Target, a HotDog ACOT-type domain-containing protein from Euryarchaeota: MSIMDTSAGMAASKFAHREFVTISVDALKFRKPAYQGDLIRTTAKVVWTSPRTAGLHVTSCRMSRSKWEGEEICSGFFFMVAIDDSMKPISIPQFTPNTEEEKLFWNLAKTARDAMK

Starting 64-residue minibinder: MKLSPEEKIAALFEIDRIMRENPDLSPGARRRLIRRAERLLQELPEENENPAEFDHWMLIGLYQ

The site comprises a target strand (Gly37 to Val46), a neighbouring helix (Ile3 to Phe15) and nearby loops, one carrying Trp68. All structures here are modelled, so every binding effect is a prediction. Substitutions are made in the parent, the best binder so far, and residues belong to the binder unless marked as the target's.

## Round 1

Q: Would discarding the variant with Arg20 to Leu, Glu53 to Val and Leu59 to Ala mean missing a better predicted binder?

A: No, predicted binding declines sharply, and no reliable pose emerges. In the parent's strand, Glu53 lies against target Lys45 and Leu59 against target Gly37, while helical Arg20 only grazes target Gln36. Trimming the strand side chains may remove useful packing.

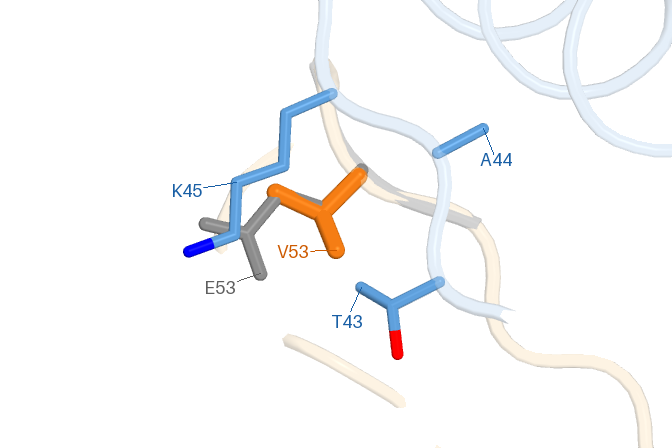
Glu53 to Val near target Thr43, Ala44 and Lys45, with the old side chain gray, the new orange and the target blue. The close-ups each come from a single predicted structure, whose polar contacts are dashed; the text counts only contacts that most of the models share.

## Round 2

Q: Do Pro5 to Arg, Glu46 to Gly and Leu59 to Arg favour or disfavour modelled binding?

A: They strongly disfavour it, leaving no dependable pose. Arginines replace nonpolar residues that rested on target Trp68 and Gly37, and Gly46 could loosen the second helix. Any of these might be responsible.

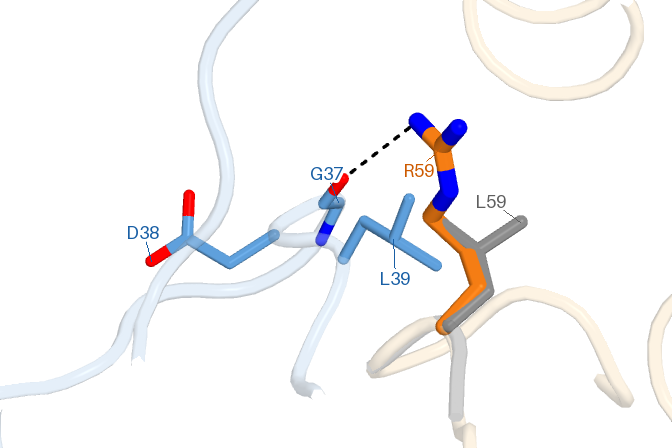
Leu59 to Arg near target Gly37, Asp38 and Leu39.

## Round 3

Q: What do Leu44 to Lys, Glu53 to Gly and Phe54 to Val do to predicted affinity?

A: They lower it greatly. Val54 still meets target Ser7, Met10 and Ala11, but may fill that space less well. Gly53 gives up target Lys45, and Pro51 loses its backbone hydrogen bond to target Phe15. Neither residue at 44 makes steady contact.

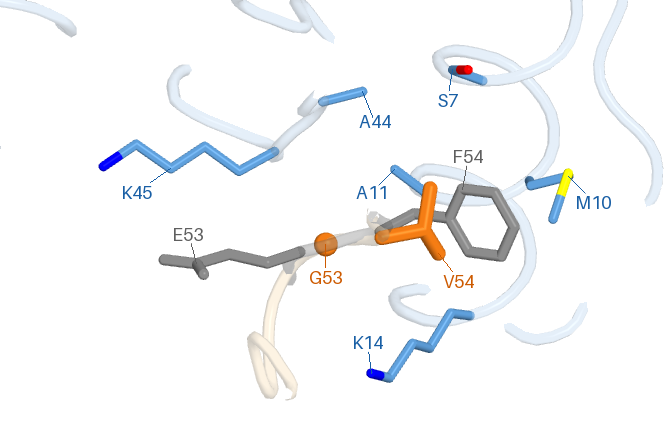
Phe54 to Val and Glu53 to Gly near target Met10, Ala11 and Lys45.

## Round 4

Q: Is the variant with Leu12 to Gly, Leu41 to Phe and Glu53 to Lys expected to bind less well than the parent?

A: Yes, much weaker binding is predicted, and the placement is uncertain. Gly12 removes a side chain that covered target Leu39 and may destabilize the first helix. Phe41 adds bulk where leucine only brushed that same target residue.

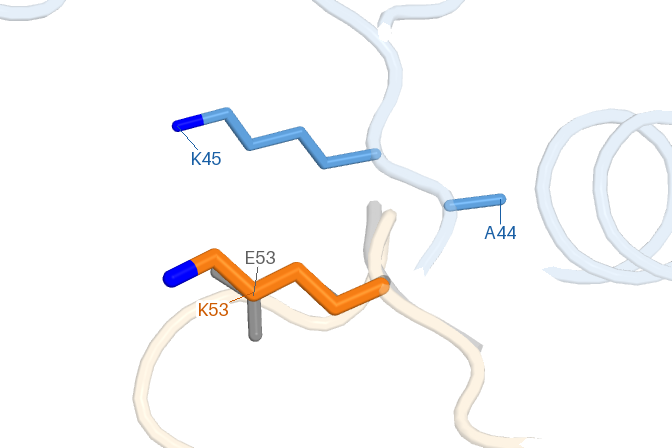
Glu53 to Lys near target Ala44 and Lys45.

## Round 5

Q: Explain what Pro5 to Ser, Phe54 to Met and Asp55 to Asn do to modelled binding.

A: They impair it. Ser5 still touches target Trp68, while Met54 shifts from target Ser7 toward Lys14. Neutral Asn55 trades the salt bridge with target Arg41 for a hydrogen bond to target Thr43, plausibly a poor exchange.

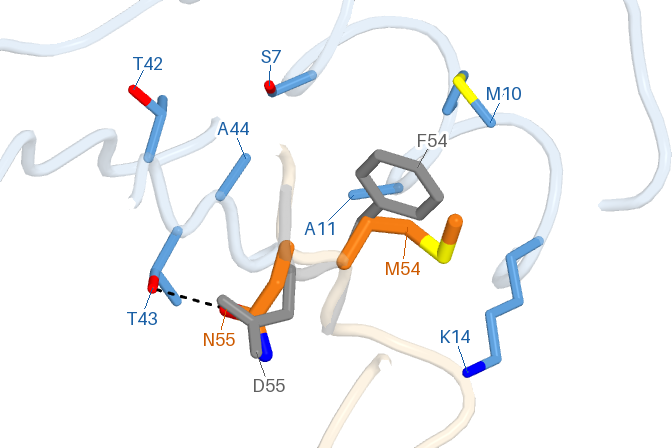
Phe54 to Met and Asp55 to Asn near target Met10, Lys14 and Thr43.

## Round 6

Q: Would dropping the variant with Ile9 to Tyr, Phe54 to Ile and Trp57 to Gln forfeit a predicted gain?

A: No, predicted binding falls steeply, with no credible pose. The strand loses aromatic rings that lay against the target helix and against target Leu39, Arg41 and Met63. Tyr9 might also crowd target Leu39 and Trp68.

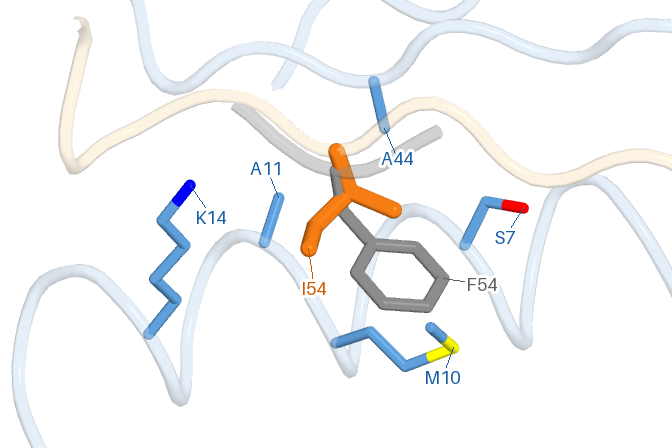
Phe54 to Ile near target Ser7, Met10 and Ala11.

## Round 7

Q: Are Arg20 to Leu, Glu46 to Gln and Phe54 to Asn predicted to help or hinder binding?

A: They are predicted to hinder it greatly. Leu20 and Gln46 make no lasting contact. Asn54 hydrogen-bonds to target Ser7, but its small polar amide probably suits target Met10 and Ala11 less than a phenyl ring does.

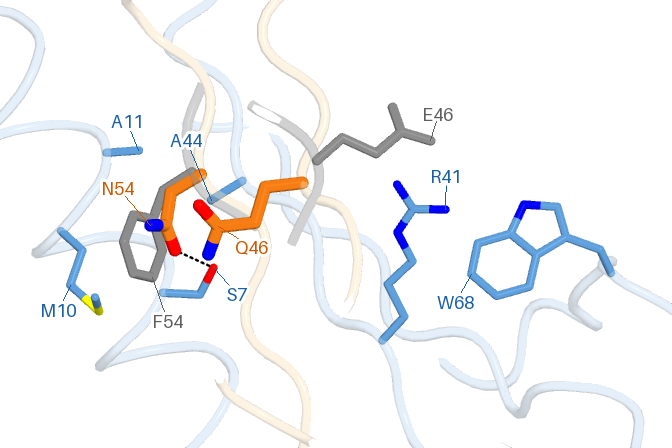
Phe54 to Asn and Glu46 to Gln with target Ser7, Met10 and Arg41.

## Round 8

Q: What does Glu53 to Lys alone do to computed affinity?

A: It raises computed affinity, and this variant becomes the parent. Lys53 keeps the backbone hydrogen bond to target Lys14 and the packing on target Lys45, so its own contacts do not explain the gain. A new salt bridge between Glu46 and target Arg41 may contribute. Round 4's loss therefore probably involved the other substitutions.

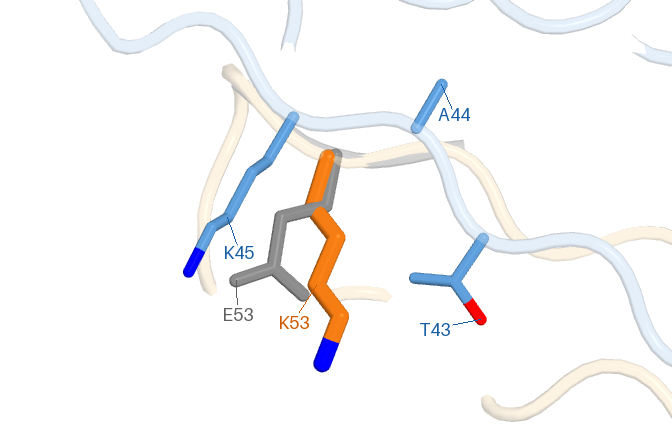
Glu53 to Lys near target Thr43, Ala44 and Lys45.

## Round 9

Q: Should Ile9 to Ser, Ala52 to Asn and Trp57 to Phe be expected to weaken binding?

A: No, better binding is expected, and all three carry forward. Ser9 leaves target Leu39 but stays on Trp68, which Phe57 and Leu44 now reach too. Loop residue Asn52 touches target Phe15 and Phe95, and Asp55 gains a hydrogen bond to target Thr43. Smaller side chains may let the binder settle around target Trp68, though the credit cannot be divided.

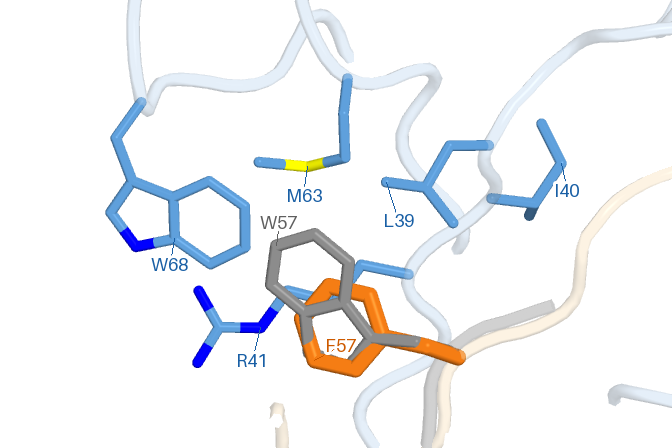
Trp57 to Phe near target Leu39, Arg41, Met63 and Trp68.

## Round 10

Q: Explain how Asn52 to Lys, Phe57 to Trp and Met58 to Glu affect predicted binding.

A: They impair it severely, and no trustworthy pose remains. Glu58 puts a charge where methionine met hydrophobic target Ile3, a likely penalty. Lys52 adds another where asparagine touched target phenylalanines, whereas Trp57 was tolerated in earlier parents.

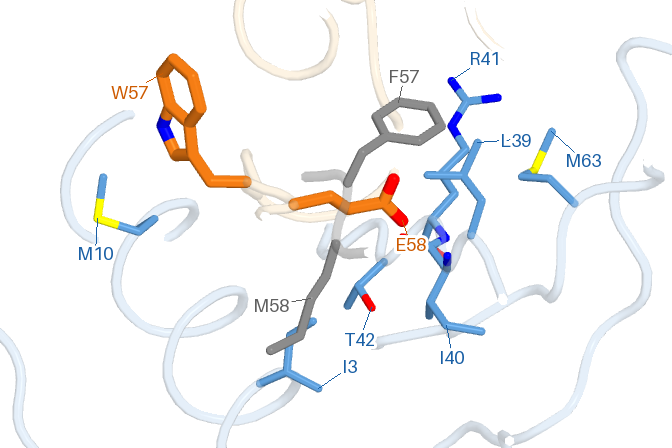
Phe57 to Trp and Met58 to Glu, overlaid on the parent's pose near target Ile3, Leu39 and Arg41.

## Round 11

Q: Would setting aside Pro5 to Asn, Glu6 to Tyr and His56 to Tyr mean missing a better predicted binder?

A: No, predicted binding is about the same, so the parent stays. Asn5 retains target Trp68, while Tyr6 moves from it to target Ser66 and Lys67. Tyr56 preserves histidine's packing on target Ile3 and backbone pairing with Thr42, suggesting either ring fits.

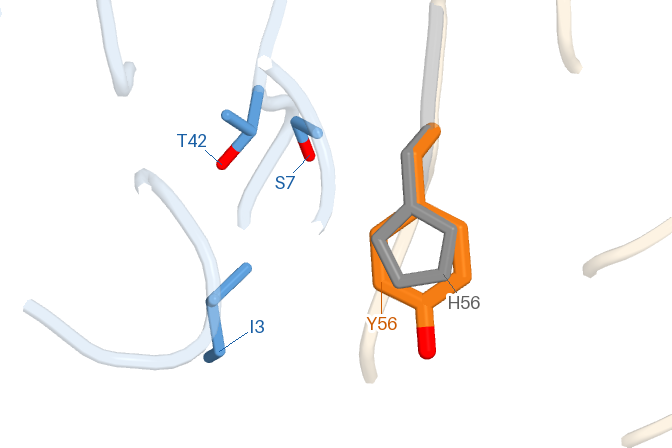
His56 to Tyr near target Ile3, Ser7 and Thr42.

## Round 12

Q: Do Pro45 to Ile, Lys53 to Glu and Met58 to Ile favour or disfavour modelled binding?

A: They favour it, giving a new parent. Branched Ile58 suits a strand and adds packing on target Ile40 to that on Ile3. Ile45 has no steady contact but might stabilize its helix, and Glu53 keeps lysine's contacts. The combination gains even though Phe57 leaves target Leu39 and Met63.

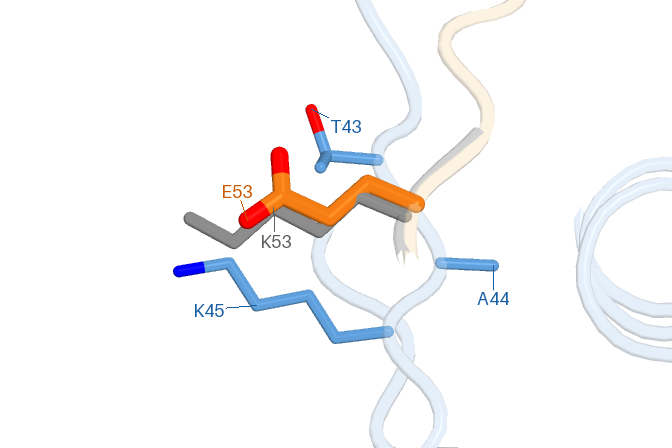
Lys53 to Glu near target Thr43, Ala44 and Lys45.

## Round 13

Q: What do Asn50 to Val, Glu53 to Lys and Gln64 to Leu do to predicted affinity?

A: They lower it sharply, leaving the pose unresolved. Asn50's backbone bonded to target Lys14, and valine may distort that loop. Gln64 only skimmed target Gln36. Lys53 helped in round 8, so its companions or the changed background are likelier causes.

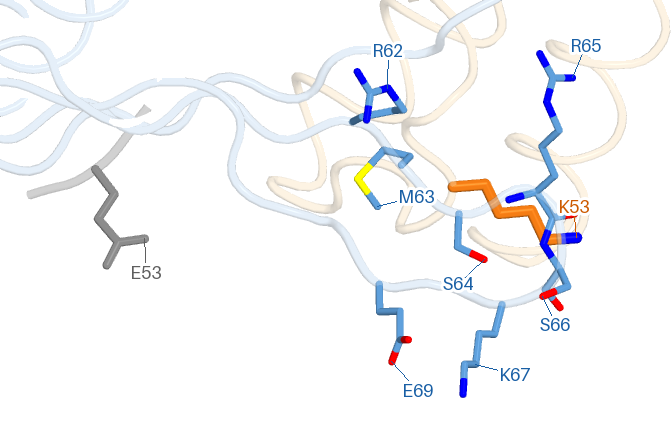
Glu53 to Lys, overlaid on the parent's pose, with target Arg62 through Lys67 and Glu69.

## Round 14

Q: Is the Asp55 to Phe variant expected to bind less well than the parent?

A: Yes, far weaker binding is predicted. The ring rests against target Arg41 and Thr43 but cannot reproduce aspartate's salt bridge and hydrogen bond. This lone substitution suggests that those polar interactions matter more than added bulk.

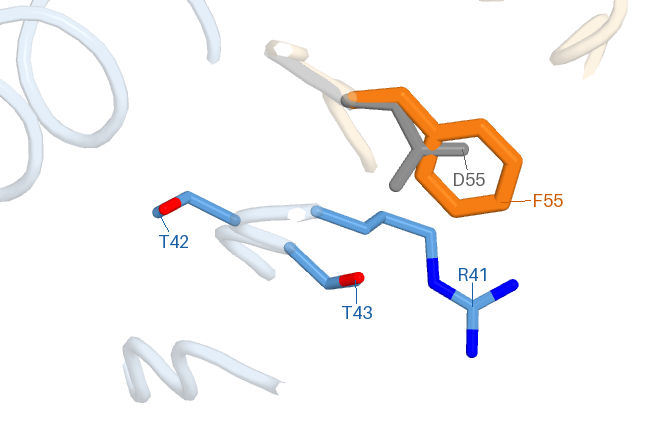
Asp55 to Phe near target Arg41, Thr42 and Thr43.

## Round 15

Q: Explain what Asn48 to Glu does to computed binding.

A: It impairs computed binding. This loop position keeps its backbone hydrogen bond to target Lys14, and the new charge forms no salt bridge. Phe13 loses target Ser64 and Leu59 loses target Gly37, hinting at a shifted fit, but the cause is unclear.

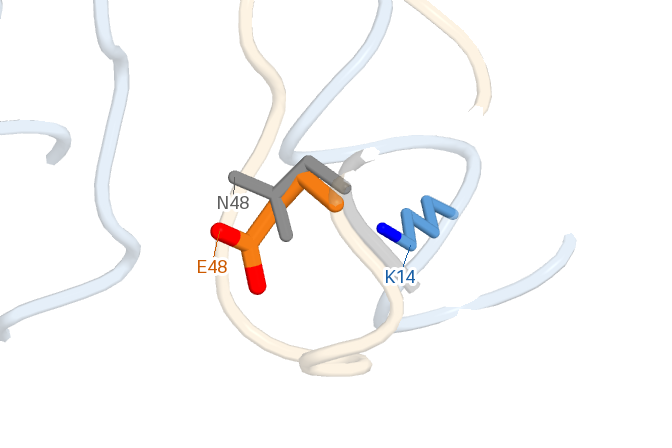
Asn48 to Glu near target Lys14.

## Round 16

Q: Would omitting the variant with Phe54 to Leu, Leu59 to Lys and Gln64 to Lys sacrifice a predicted improvement?

A: No, predicted binding declines greatly. Leu54 keeps target Met10 and Ala11, Lys59 hydrogen-bonds to the backbone of target Gly37, and Lys64 finds no stable partner. However, His56 loses target Ile3 and Ile58 loses target Ile40, so the strand may sit less snugly.

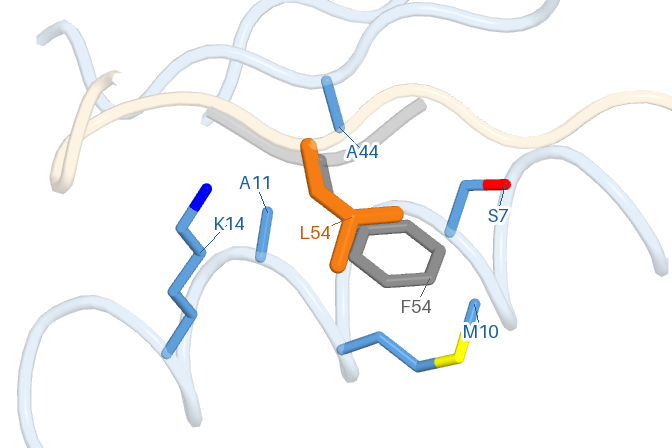
Phe54 to Leu near target Met10, Ala11 and Ala44.

## Round 17

Q: Are Leu44 to Ile, Glu53 to Asn and His56 to Asn predicted to favour or disfavour binding?

A: They are predicted to disfavour it heavily. Ile44, Asn53 and Asn56 still touch target Trp68, Lys45 and Ile3, respectively. Yet Asn52 loses its backbone pairing with target Val46, and Asn48 its bond to target Lys14. Asparagine is a poor strand former, so the pairing may fray.

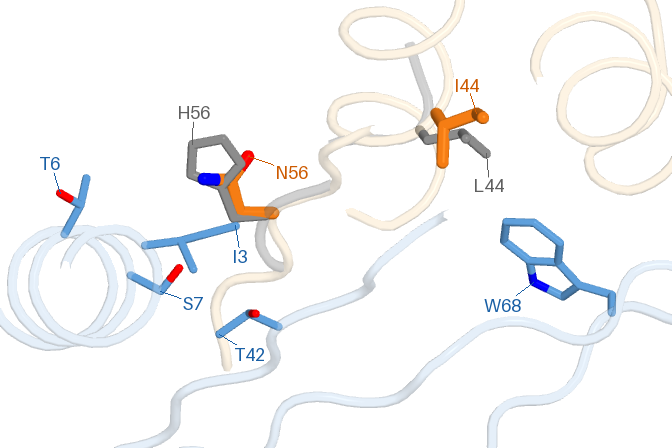
His56 to Asn and Leu44 to Ile near target Ile3, Thr42 and Trp68.

## Round 18

Q: What does Phe13 to Met do to predicted affinity?

A: It lowers predicted affinity. From the first helix, Phe13 spans target Leu39, Ser64 and Arg65, whereas Met13 reaches only Arg65. The broad ring probably covers this patch better than a flexible chain.

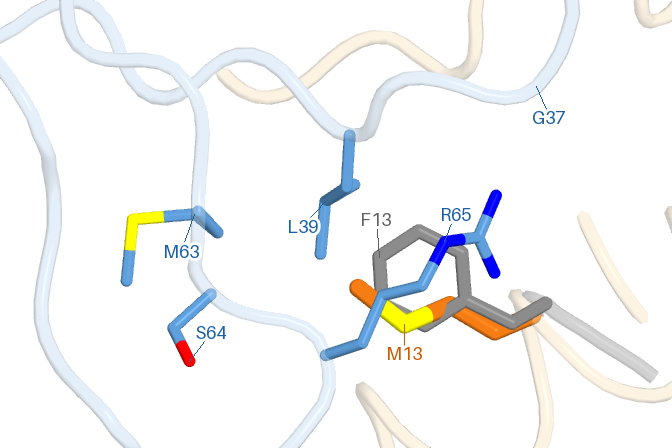
Phe13 to Met near target Leu39, Ser64 and Arg65.

## What the target wants

The best design comes from round 12 and is predicted to bind far better than the start: MKLSPEEKSAALFEIDRIMRENPDLSPGARRRLIRRAERLLQELIEENENPNEFDHFILIGLYQ

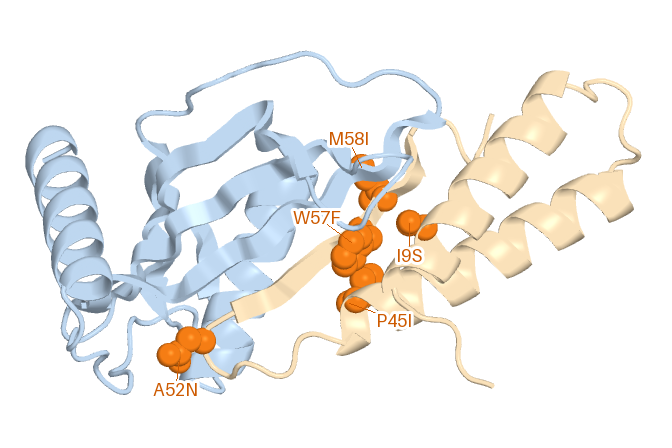
The final complex, target pale blue and binder pale orange, with side chains that differ from the start as orange spheres.

The predictions favour a binder whose residues 52 to 60 pair backbone to backbone with the target strand. Single substitutions support an acidic Asp55 facing target Arg41 and Thr43, an aromatic Phe13 over target Leu39, and asparagine over glutamate in the loop at 48.

Grouped substitutions give less certain support to Phe54 against the target helix, a ring at 56 beside target Ile3, hydrophobic Ile58 on target Ile3 and Ile40, and Leu59 over target Gly37. They also favour small Ser9 with Phe57 around target Trp68, and Asn52 by target Phe15. Position 53 accepts glutamate or lysine, depending on context.

The changes to avoid, on these predictions, are replacing Phe54, Asp55 or Leu59, putting charge at 58, and introducing glycine into the helices or strand. New contacts alone do not ensure a predicted gain, especially when backbone pairing is lost.